Side-chain substitutions in a minibinder designed against SigZ

The target was the RNA polymerase sigma factor SigZ from Fusibacter, possibly a single domain of it, with the sequence: MNDEILYRRLLMRDQQALSAVLNQYGGLLKYIIGNTVVLTAEEIEECMSDALFLIWQRIEKYDNTKASLKSWIIMVTRSAAIDYYRKTAKHKKTVFIEEVSSTLIFQEAFDLLSIEEIIERLQMLPPPDNEIFYDRFILGENMDRIADKHEISKENAYKRITRGRLKLKEIFAKEGL

The starting minibinder had the sequence: NDAAALIALVEALLKSPTPEERRDAFEKYAEELKEQGQDSSTARIILRFAKRLIKKYGDGEDFEEIFKEIEKLFEPEQ

Folding the sequences together gives this model.
Amino acid sequence: MNDEILYRRLLMRDQQALSAVLNQYGGLLKYIIGNTVVLTAEEIEECMSDALFLIWQRIEKYDNTKASLKSWIIMVTRSAAIDYYRKTAKHKKTVFIEEVSSTLIFQEAFDLLSIEEIIERLQMLPPPDNEIFYDRFILGENMDRIADKHEISKENAYKRITRGRLKLKEIFAKEGL
Amino acid sequence: NDAAALIALVEALLKSPTPEERRDAFEKYAEELKEQGQDSSTARIILRFAKRLIKKYGDGEDFEEIFKEIEKLFEPEQ
């Protein structure tokens, strides 16, 4: 389905839009969630429903002059995954905190900025860190693939995310985010 | 097909003024998903979305027990 048509159906609360999102983007949603936070298969399914509901609920805030529908869906889905993890953290064993902390840095920015504006801020990080952040937080790539792509250890990739997270926090704070 | 079934559920929910009618629509939708051979993961995702719609537009009515029973129809054997 054309994204313009999908957008209009979501905006009109058209019944077909929900099935179209699942048919067209269901695999992407699952991929993003599974690569953003550590969840079981059942939790990923619950998070998929949360993401779908947020997409349906927030479509009026989507600005098609600032982001593609696909990019916006990615952003909303990542937000859903982070929110789901926060709600369920008390039922989980310890997870790698640096990965979770880095995922959470974009929560406030996603509420105030378009996905394209966030991507522009990522360019303020030096290479390859800008690409690592894009791969991790925009595309939802898992850390093993990111480390392989950039020819660094998984530990080094996490360290770069930790350092870049602090720099991005400063950048967003200076902009009143 | 799954698109037609979801549309029927949403229409039924929007037209169903009583809790009993909304429950019946939800159960009918779950039966249609099962008859169509809908994959268990997709069916559970759609049913959970439908539950949130019912809760939001059904005056805060709680369908937790009926949702739990219907979801069992799509659980993996193991």

All structures and binding outcomes described here were computed, and none was measured experimentally.

The first design, I7V with E11Q, showed essentially unchanged predicted binding. Ile7 and Glu11, on binder helix 1, had both rested against target Gln15, and the substitutions shortened one and neutralised the other. The variant could not be placed reliably, so its contacts were unknown. The starting sequence remained the working design.

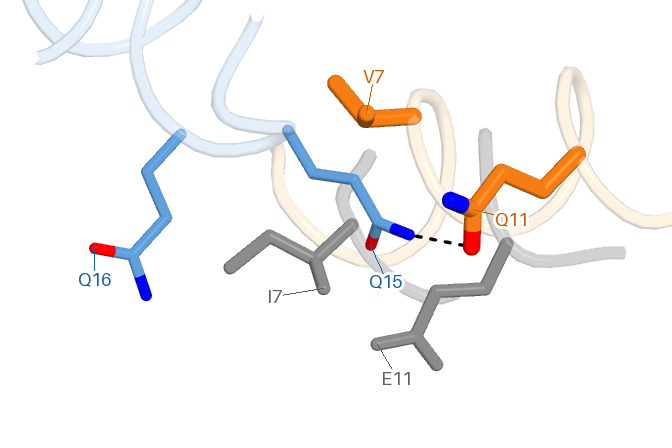
I7V and E11Q beside target Gln15 and Gln16, with old side chains in gray, new ones in orange and target residues in blue. Here and below, any dashes link polar atoms that lie close in one sampled model; only those that persist from model to model count as bonds in the text.

V10L with F49I was predicted to be detrimental. Val10, on binder helix 1, had made no lasting target contact, whereas Phe49, on helix 3, had lain against target Leu18, Leu52, Phe53 and Trp56. A smaller, branched isoleucine would plausibly cover this hydrophobic patch less well than a ring, but no dependable complex emerged to confirm it.

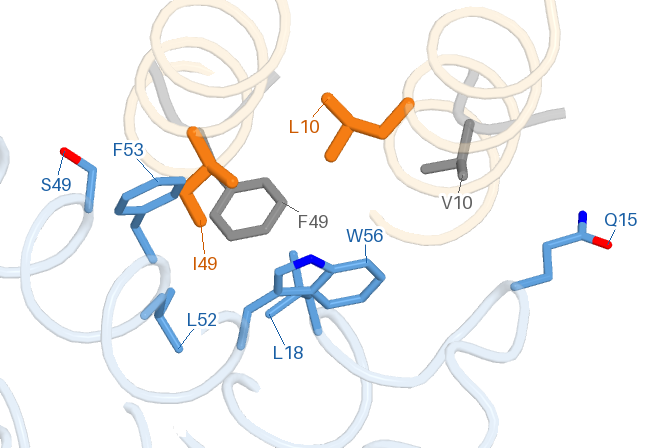
F49I and V10L with target Gln15, Leu18, Leu52, Phe53 and Trp56.

The model indicated that a design with I46R and K56E might well bind less tightly than the working design. On binder helix 3, Ile46 had touched target Leu22, and Lys56 had touched target Phe53. Placing a charge beside leucine, or losing the long lysine chain beside an aromatic ring, could each have been costly, although the new arrangement was uncertain.

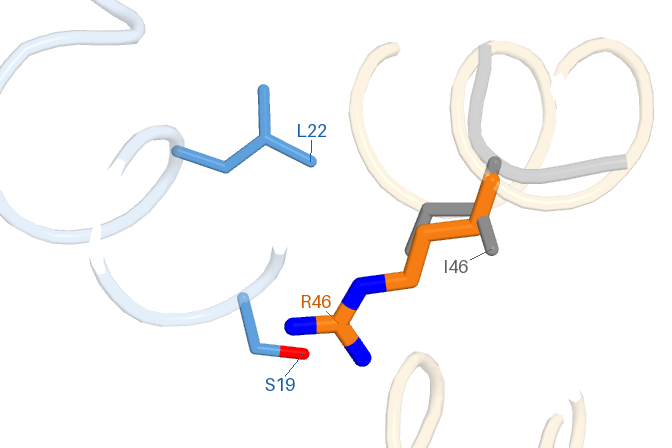
I46R beside target Ser19 and Leu22.

Modelling suggested that I45A with F49I loosened binding. Ile45, on binder helix 3, had packed against target Glu45, Met48 and Ser49, with a backbone hydrogen bond to Ser49. Trimming it while also removing the ring of binder Phe49 probably sacrificed buried surface at the centre of the interface. The variant's position was unresolved.

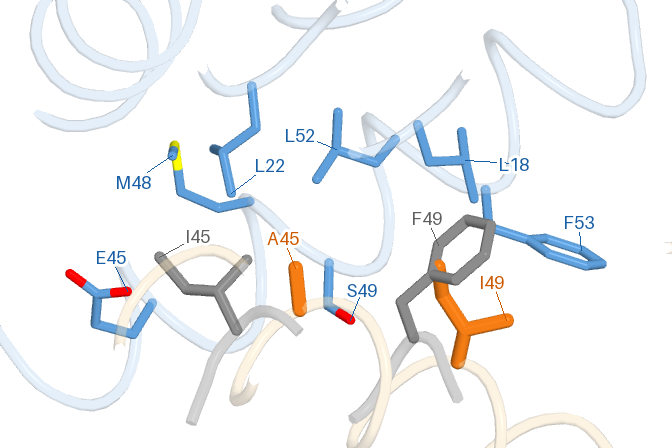
F49I and I45A among target Leu18, Glu45, Met48, Ser49, Leu52 and Phe53.

A design with A3L and S41E seemed, in the prediction, to bind more strongly than the working design. Ser41, on binder helix 3, had hydrogen-bonded to target Glu45. The longer, negatively charged Glu41 formed a salt bridge with target Lys30, which may have outweighed its closeness to the like charge of Glu45. On binder helix 1, Leu3 only grazed target Ser19, as alanine had, while Ala4 gained contact with target Gln15. Neither substitution was tested alone, and both entered the working design.

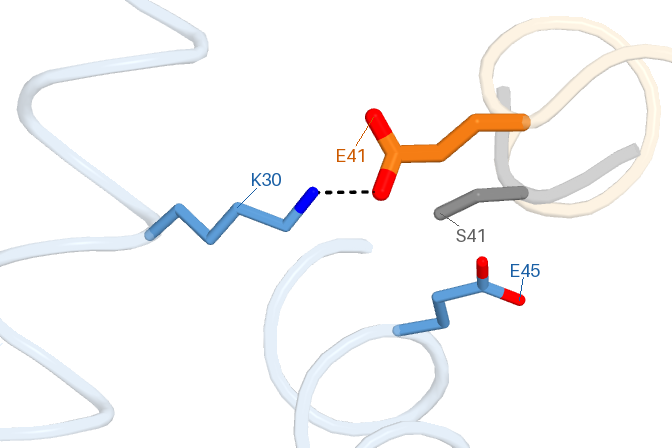
S41E with target Lys30 and Glu45.

The design combining I46L and K68D showed poorer predicted binding. Binder Ile46 by now lay against target Leu18 and Leu22, while Lys68, on binder helix 4, had no persistent target contact. Leucine is similarly hydrophobic but branches differently, so shape may have mattered at position 46. The variant could not be positioned with confidence, and the charge reversal might also have disturbed the binder itself.

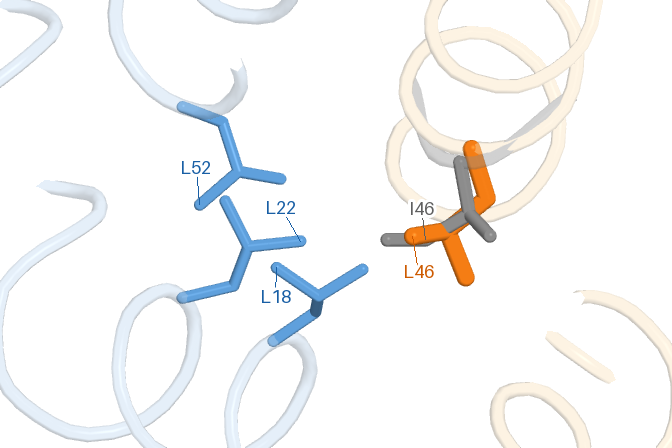
I46L beside target Leu18, Leu22 and Leu52.

I45V with R52K was predicted to be highly beneficial. On binder helix 3, Val45 kept the isoleucine's packing against target Leu22, Glu45, Met48 and Ser49, though not its backbone hydrogen bond. Binder Arg52 had formed a salt bridge with target Asp50 and leaned on Phe53. Lys52 retained both interactions, added a salt bridge to target Glu46 and a hydrogen bond to Ser49, and packed against Ser49 and Asp50. Elsewhere, binder Glu11 gained a hydrogen bond to target Gln15, and binder Arg44 and Ile46 gained packing against target Glu45 and Ser19, respectively. The smaller side chains may together have seated the helix better. Both were carried into the working design.

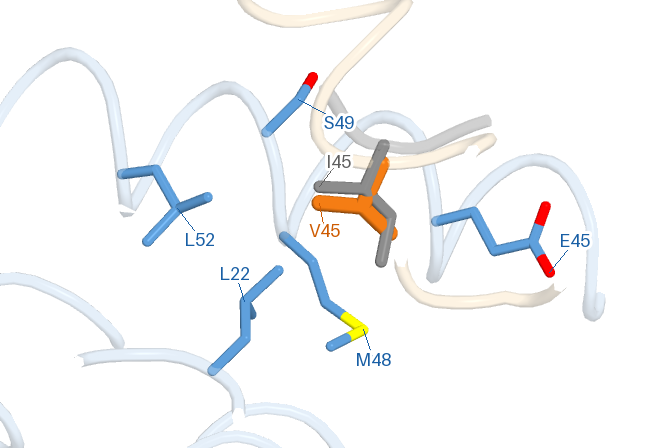
I45V among target Leu22, Glu45, Met48, Ser49 and Leu52.

By computation, a design with A8S and A12E might well bind far less tightly than the working design. On binder helix 1, Ala8 had only brushed target Gln15, and Ser8 hydrogen-bonded to it, while position 12 made no stable contact in either form. Binder Leu3, Ile7 and Tyr57 gained packing, but Ala4 lost target Gln15 and Ile46 lost target Leu18. These mixed changes did not readily explain so large a decline.

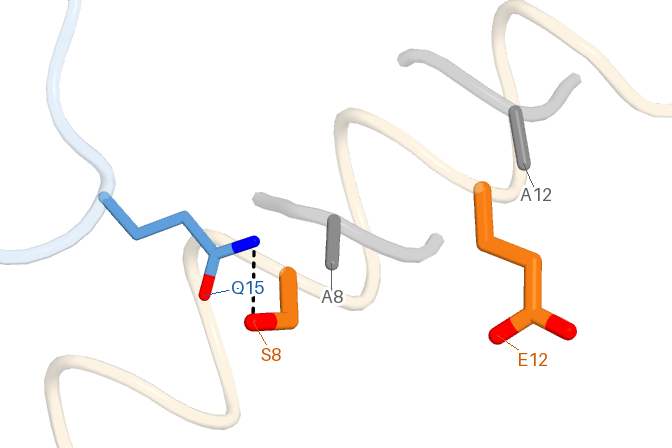
A8S and A12E with target Gln15.

The modelled complex suggested that I7V with I70A greatly loosened binding. Binder Ile7 had reached target Gln15 and Leu18, but Val7 held neither. Although binder Leu3 now met Leu18, binder Glu11 lost its hydrogen bond and Ile46 parted from target Leu18 and Ser19. Valine may have been too short in this arrangement. Position 70, on binder helix 4, did not engage the target, but alanine there could have weakened the fold.

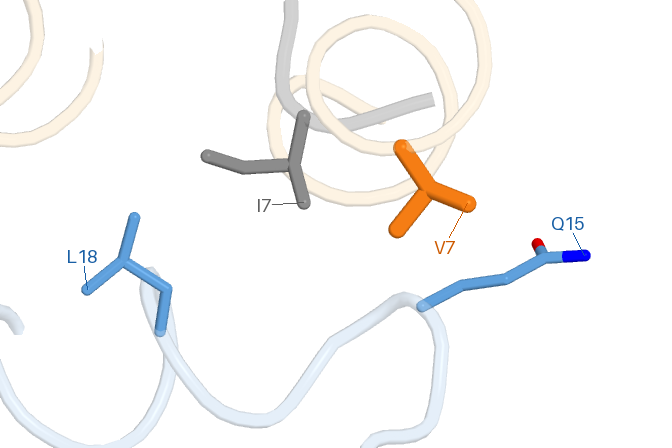
I7V beside target Gln15 and Leu18.

A design with E41H and R44H appeared in the model to bind far less strongly. Binder Glu41 and Arg44 had formed salt bridges with target Lys30 and Glu45, respectively. Both histidines instead hydrogen-bonded to Glu45, and the binder shifted, drawing its Ala4, Ile7 and Glu11 off target Gln15. Largely uncharged histidine was probably a poor replacement, even though binder Arg48 gained a salt bridge to Glu45.

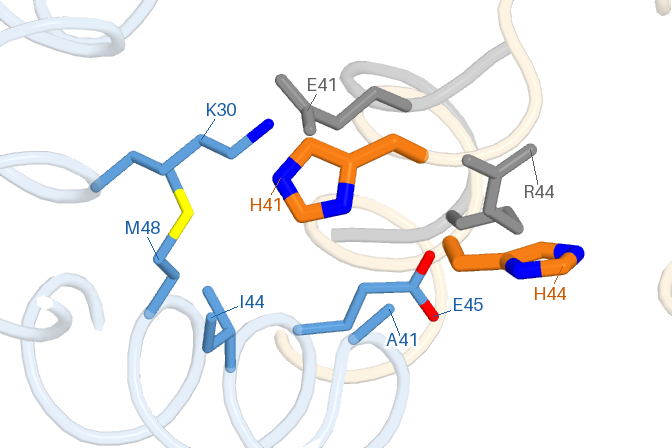
E41H and R44H near target Lys30, Glu45 and Met48.

The E11Q and L53Y design showed much poorer predicted binding. Binder Gln11 touched target Gln15 without the hydrogen bond that glutamate had made, and binder Ala4 lost contact there too. On helix 3, Tyr53 kept the leucine's contact with target Phe53 and reached Trp56, while binder Thr42 met target Leu22. The added packing may have failed to offset the losses at Gln15, or the tyrosine may itself have fitted poorly.

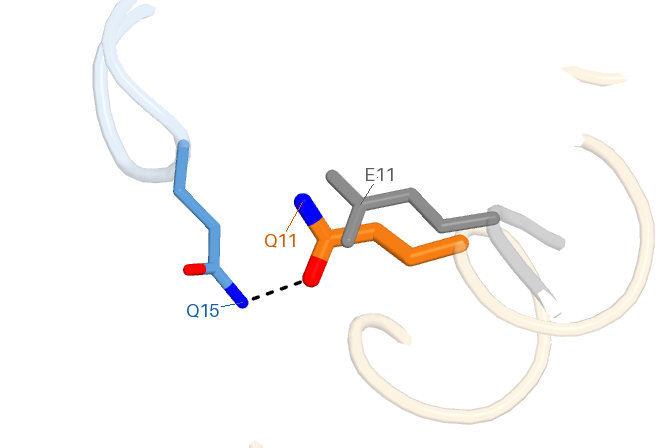
E11Q beside target Gln15, with the old binder laid onto the new pose.

I7V with A12E was predicted to be strongly detrimental. Binder Val7 again lost the isoleucine's contacts with target Gln15 and Leu18, and Glu12 found no steady partner. Binder Glu11 lost its hydrogen bond and Ile46 left target Leu18, although Arg48 gained a salt bridge to target Glu45. The recurring losses suggested that Ile7 helped to hold this edge of the interface together.

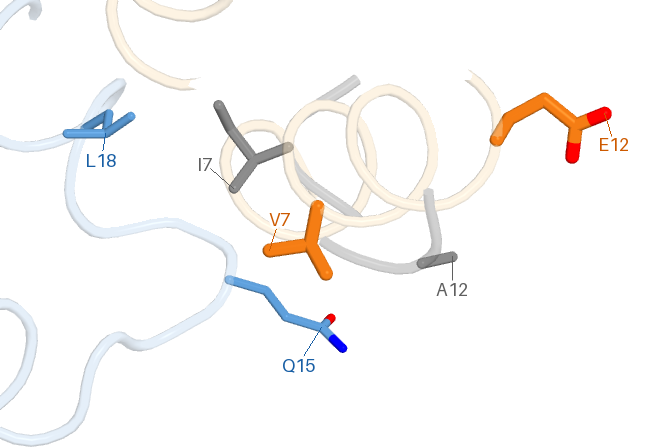
I7V and A12E with target Gln15 and Leu18.

The prediction for N1Y with V45Y was that it might well bind far less tightly than the working design. Binder Asn1, in a loop, had no regular target contact, whereas Val45 sat among target Leu22, Glu45, Met48 and Ser49. Tyrosine was probably too bulky for that site, though no reliable placement was obtained to show it.

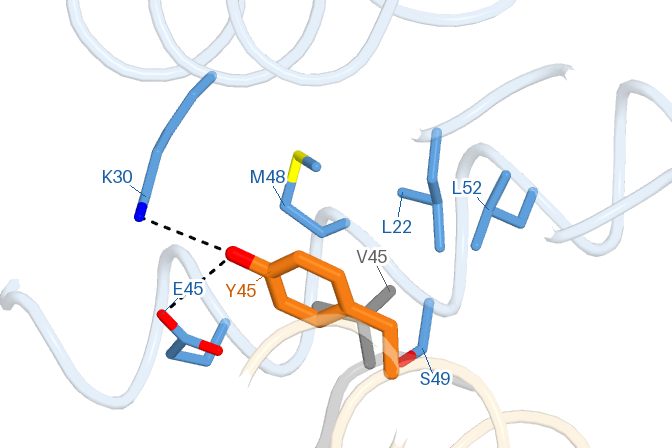
V45Y among target Leu22, Lys30, Glu45, Met48, Ser49 and Leu52.

In the modelled complex, I7V with Y57Q loosened binding considerably. Binder Val7 kept target Gln15 but lost Leu18, and binder Glu11 and Ile46 lost their links to target Gln15 and Ser19, respectively. On helix 3, binder Tyr57 had skimmed target Gln57, and its replacement made no lasting contact. Since I7V had been tolerated alongside E11Q at the outset, the longer side chain perhaps mattered only once it reached Leu18.

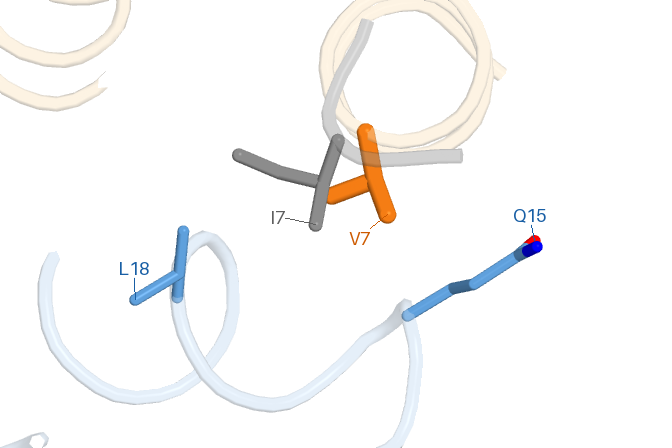
I7V near target Gln15 and Leu18.

A design with F49N and K52L seemed, by computation, to bind far less strongly. Asparagine put a small polar group where binder Phe49 had covered the hydrophobic patch, and leucine could not reproduce the salt bridges from binder Lys52 to target Glu46 and Asp50. Either loss might have sufficed, and the variant had no well-defined position.

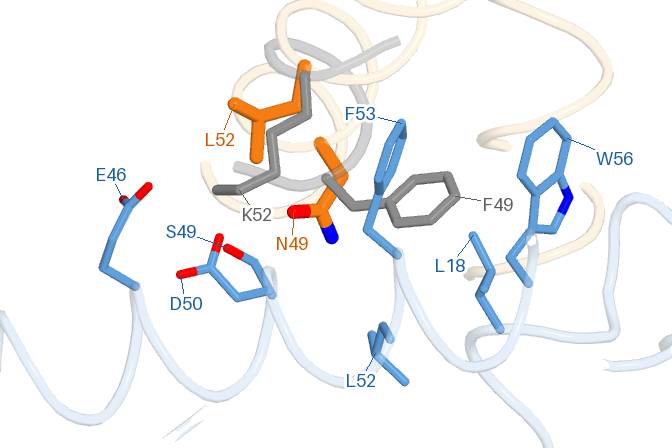
F49N and K52L laid onto the earlier design's pose, with target Leu18, Glu46, Asp50, Phe53 and Trp56.

The T42F and F49Y design showed much weaker predicted binding. Thr42, on binder helix 3, had lightly touched target Leu22, and phenylalanine may have crowded that space. Binder Tyr49 preserved the ring but added a hydroxyl, which is costly to bury among nonpolar residues. Both explanations remained tentative because the complex was poorly determined.

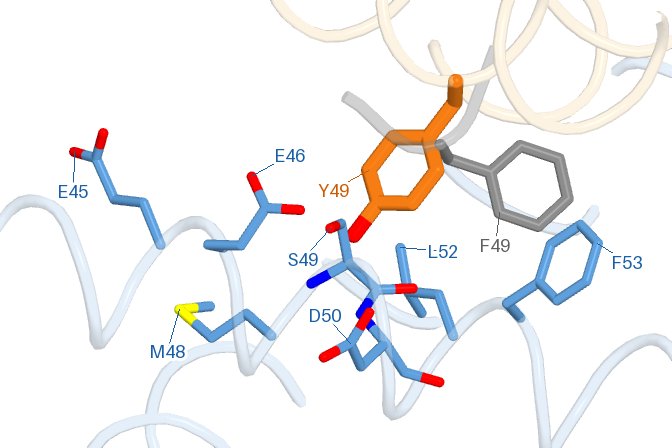
F49Y laid onto the earlier design's pose, with target Met48, Ser49, Leu52 and Phe53.

L53Y with K56N was computed to be strongly detrimental. Both binder positions stayed against target Phe53, and Tyr53 again reached target Trp56. Binder Leu3 gained packing with target Ser19, while Ala4 lost target Gln15. The contacts offered little explanation, although both designs containing Tyr53 had lost that Ala4 contact.

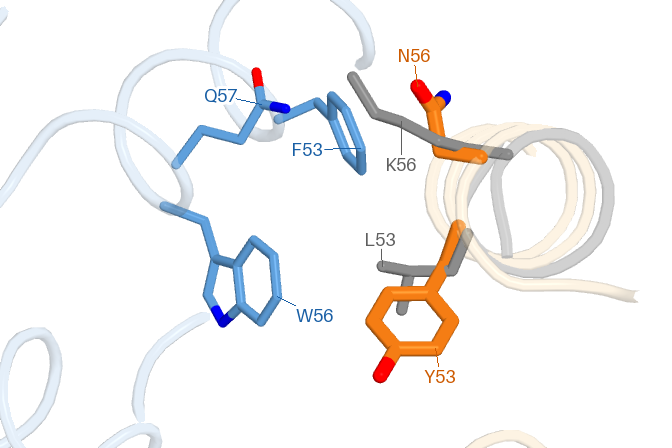
L53Y and K56N beside target Phe53, Trp56 and Gln57.

According to the model, a design with A8S and E61A might well bind far less tightly than the working design. Binder Ser8 lacked the alanine's faint contact with target Gln15, and loop position 61 engaged the target in neither form. Binder Thr42 gained packing with target Leu22, and Arg44 lost packing with target Glu45. Such small differences left the result unexplained.

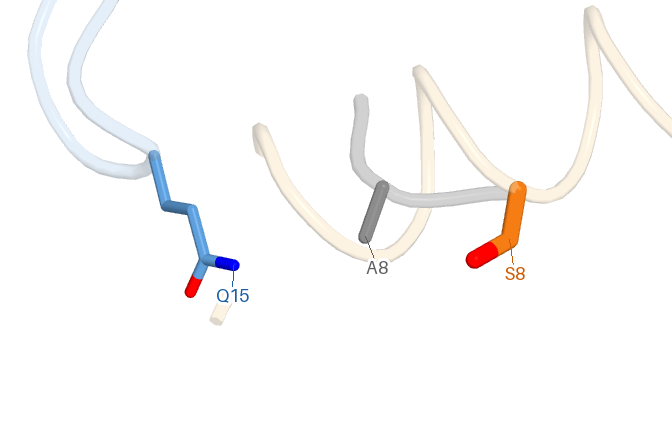
A8S with target Gln15.

The best design overall carried A3L, S41E, I45V and R52K, and was predicted to bind far better than the start, with a confidently modelled interface. Its sequence was: NDLAALIALVEALLKSPTPEERRDAFEKYAEELKEQGQDSETARVILRFAKKLIKKYGDGEDFEEIFKEIEKLFEPEQ

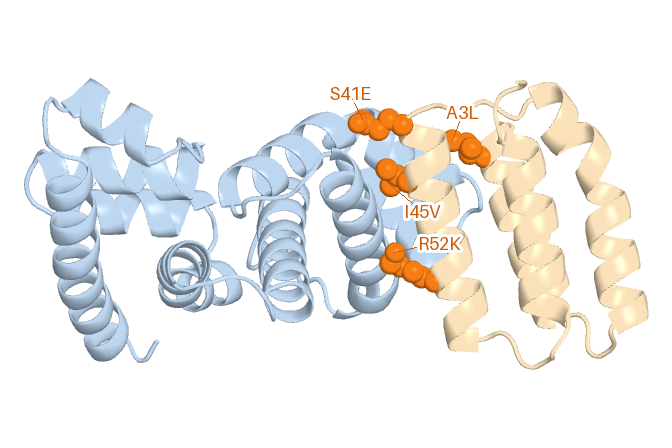
The final complex, with the target in pale blue, the binder in pale orange and side chains that differ from the start as orange spheres.

The predictions favoured a binder whose helix 3 presented a hydrophobic centre flanked by charges. The centre comprised a compact Val45 against target Leu22 and Met48, Ile46 against target Leu18 and Leu22, and Phe49 against target Leu18, Leu52, Phe53 and Trp56, with binder Leu53 and Lys56 also covering Phe53. Around it, binder Glu41 paired with target Lys30, while the positive Arg44, Arg48 and Lys52 met the target's acidic Glu42, Glu45, Glu46 and Asp50. On helix 1, a small Ala4, a nonpolar Ile7 and a hydrogen-bonding Glu11 held target Gln15.

Because substitutions came in pairs, preferences at single positions remained inferences. The predictions argued against replacing binder Phe49 or Ile46, placing alanine or tyrosine at position 45, removing the charges at 41, 44 and 52, enlarging Leu53 to tyrosine, or shortening Ile7 once it reached target Leu18. They favoured closely fitting nonpolar side chains and complementary charges over extra contacts at the rim.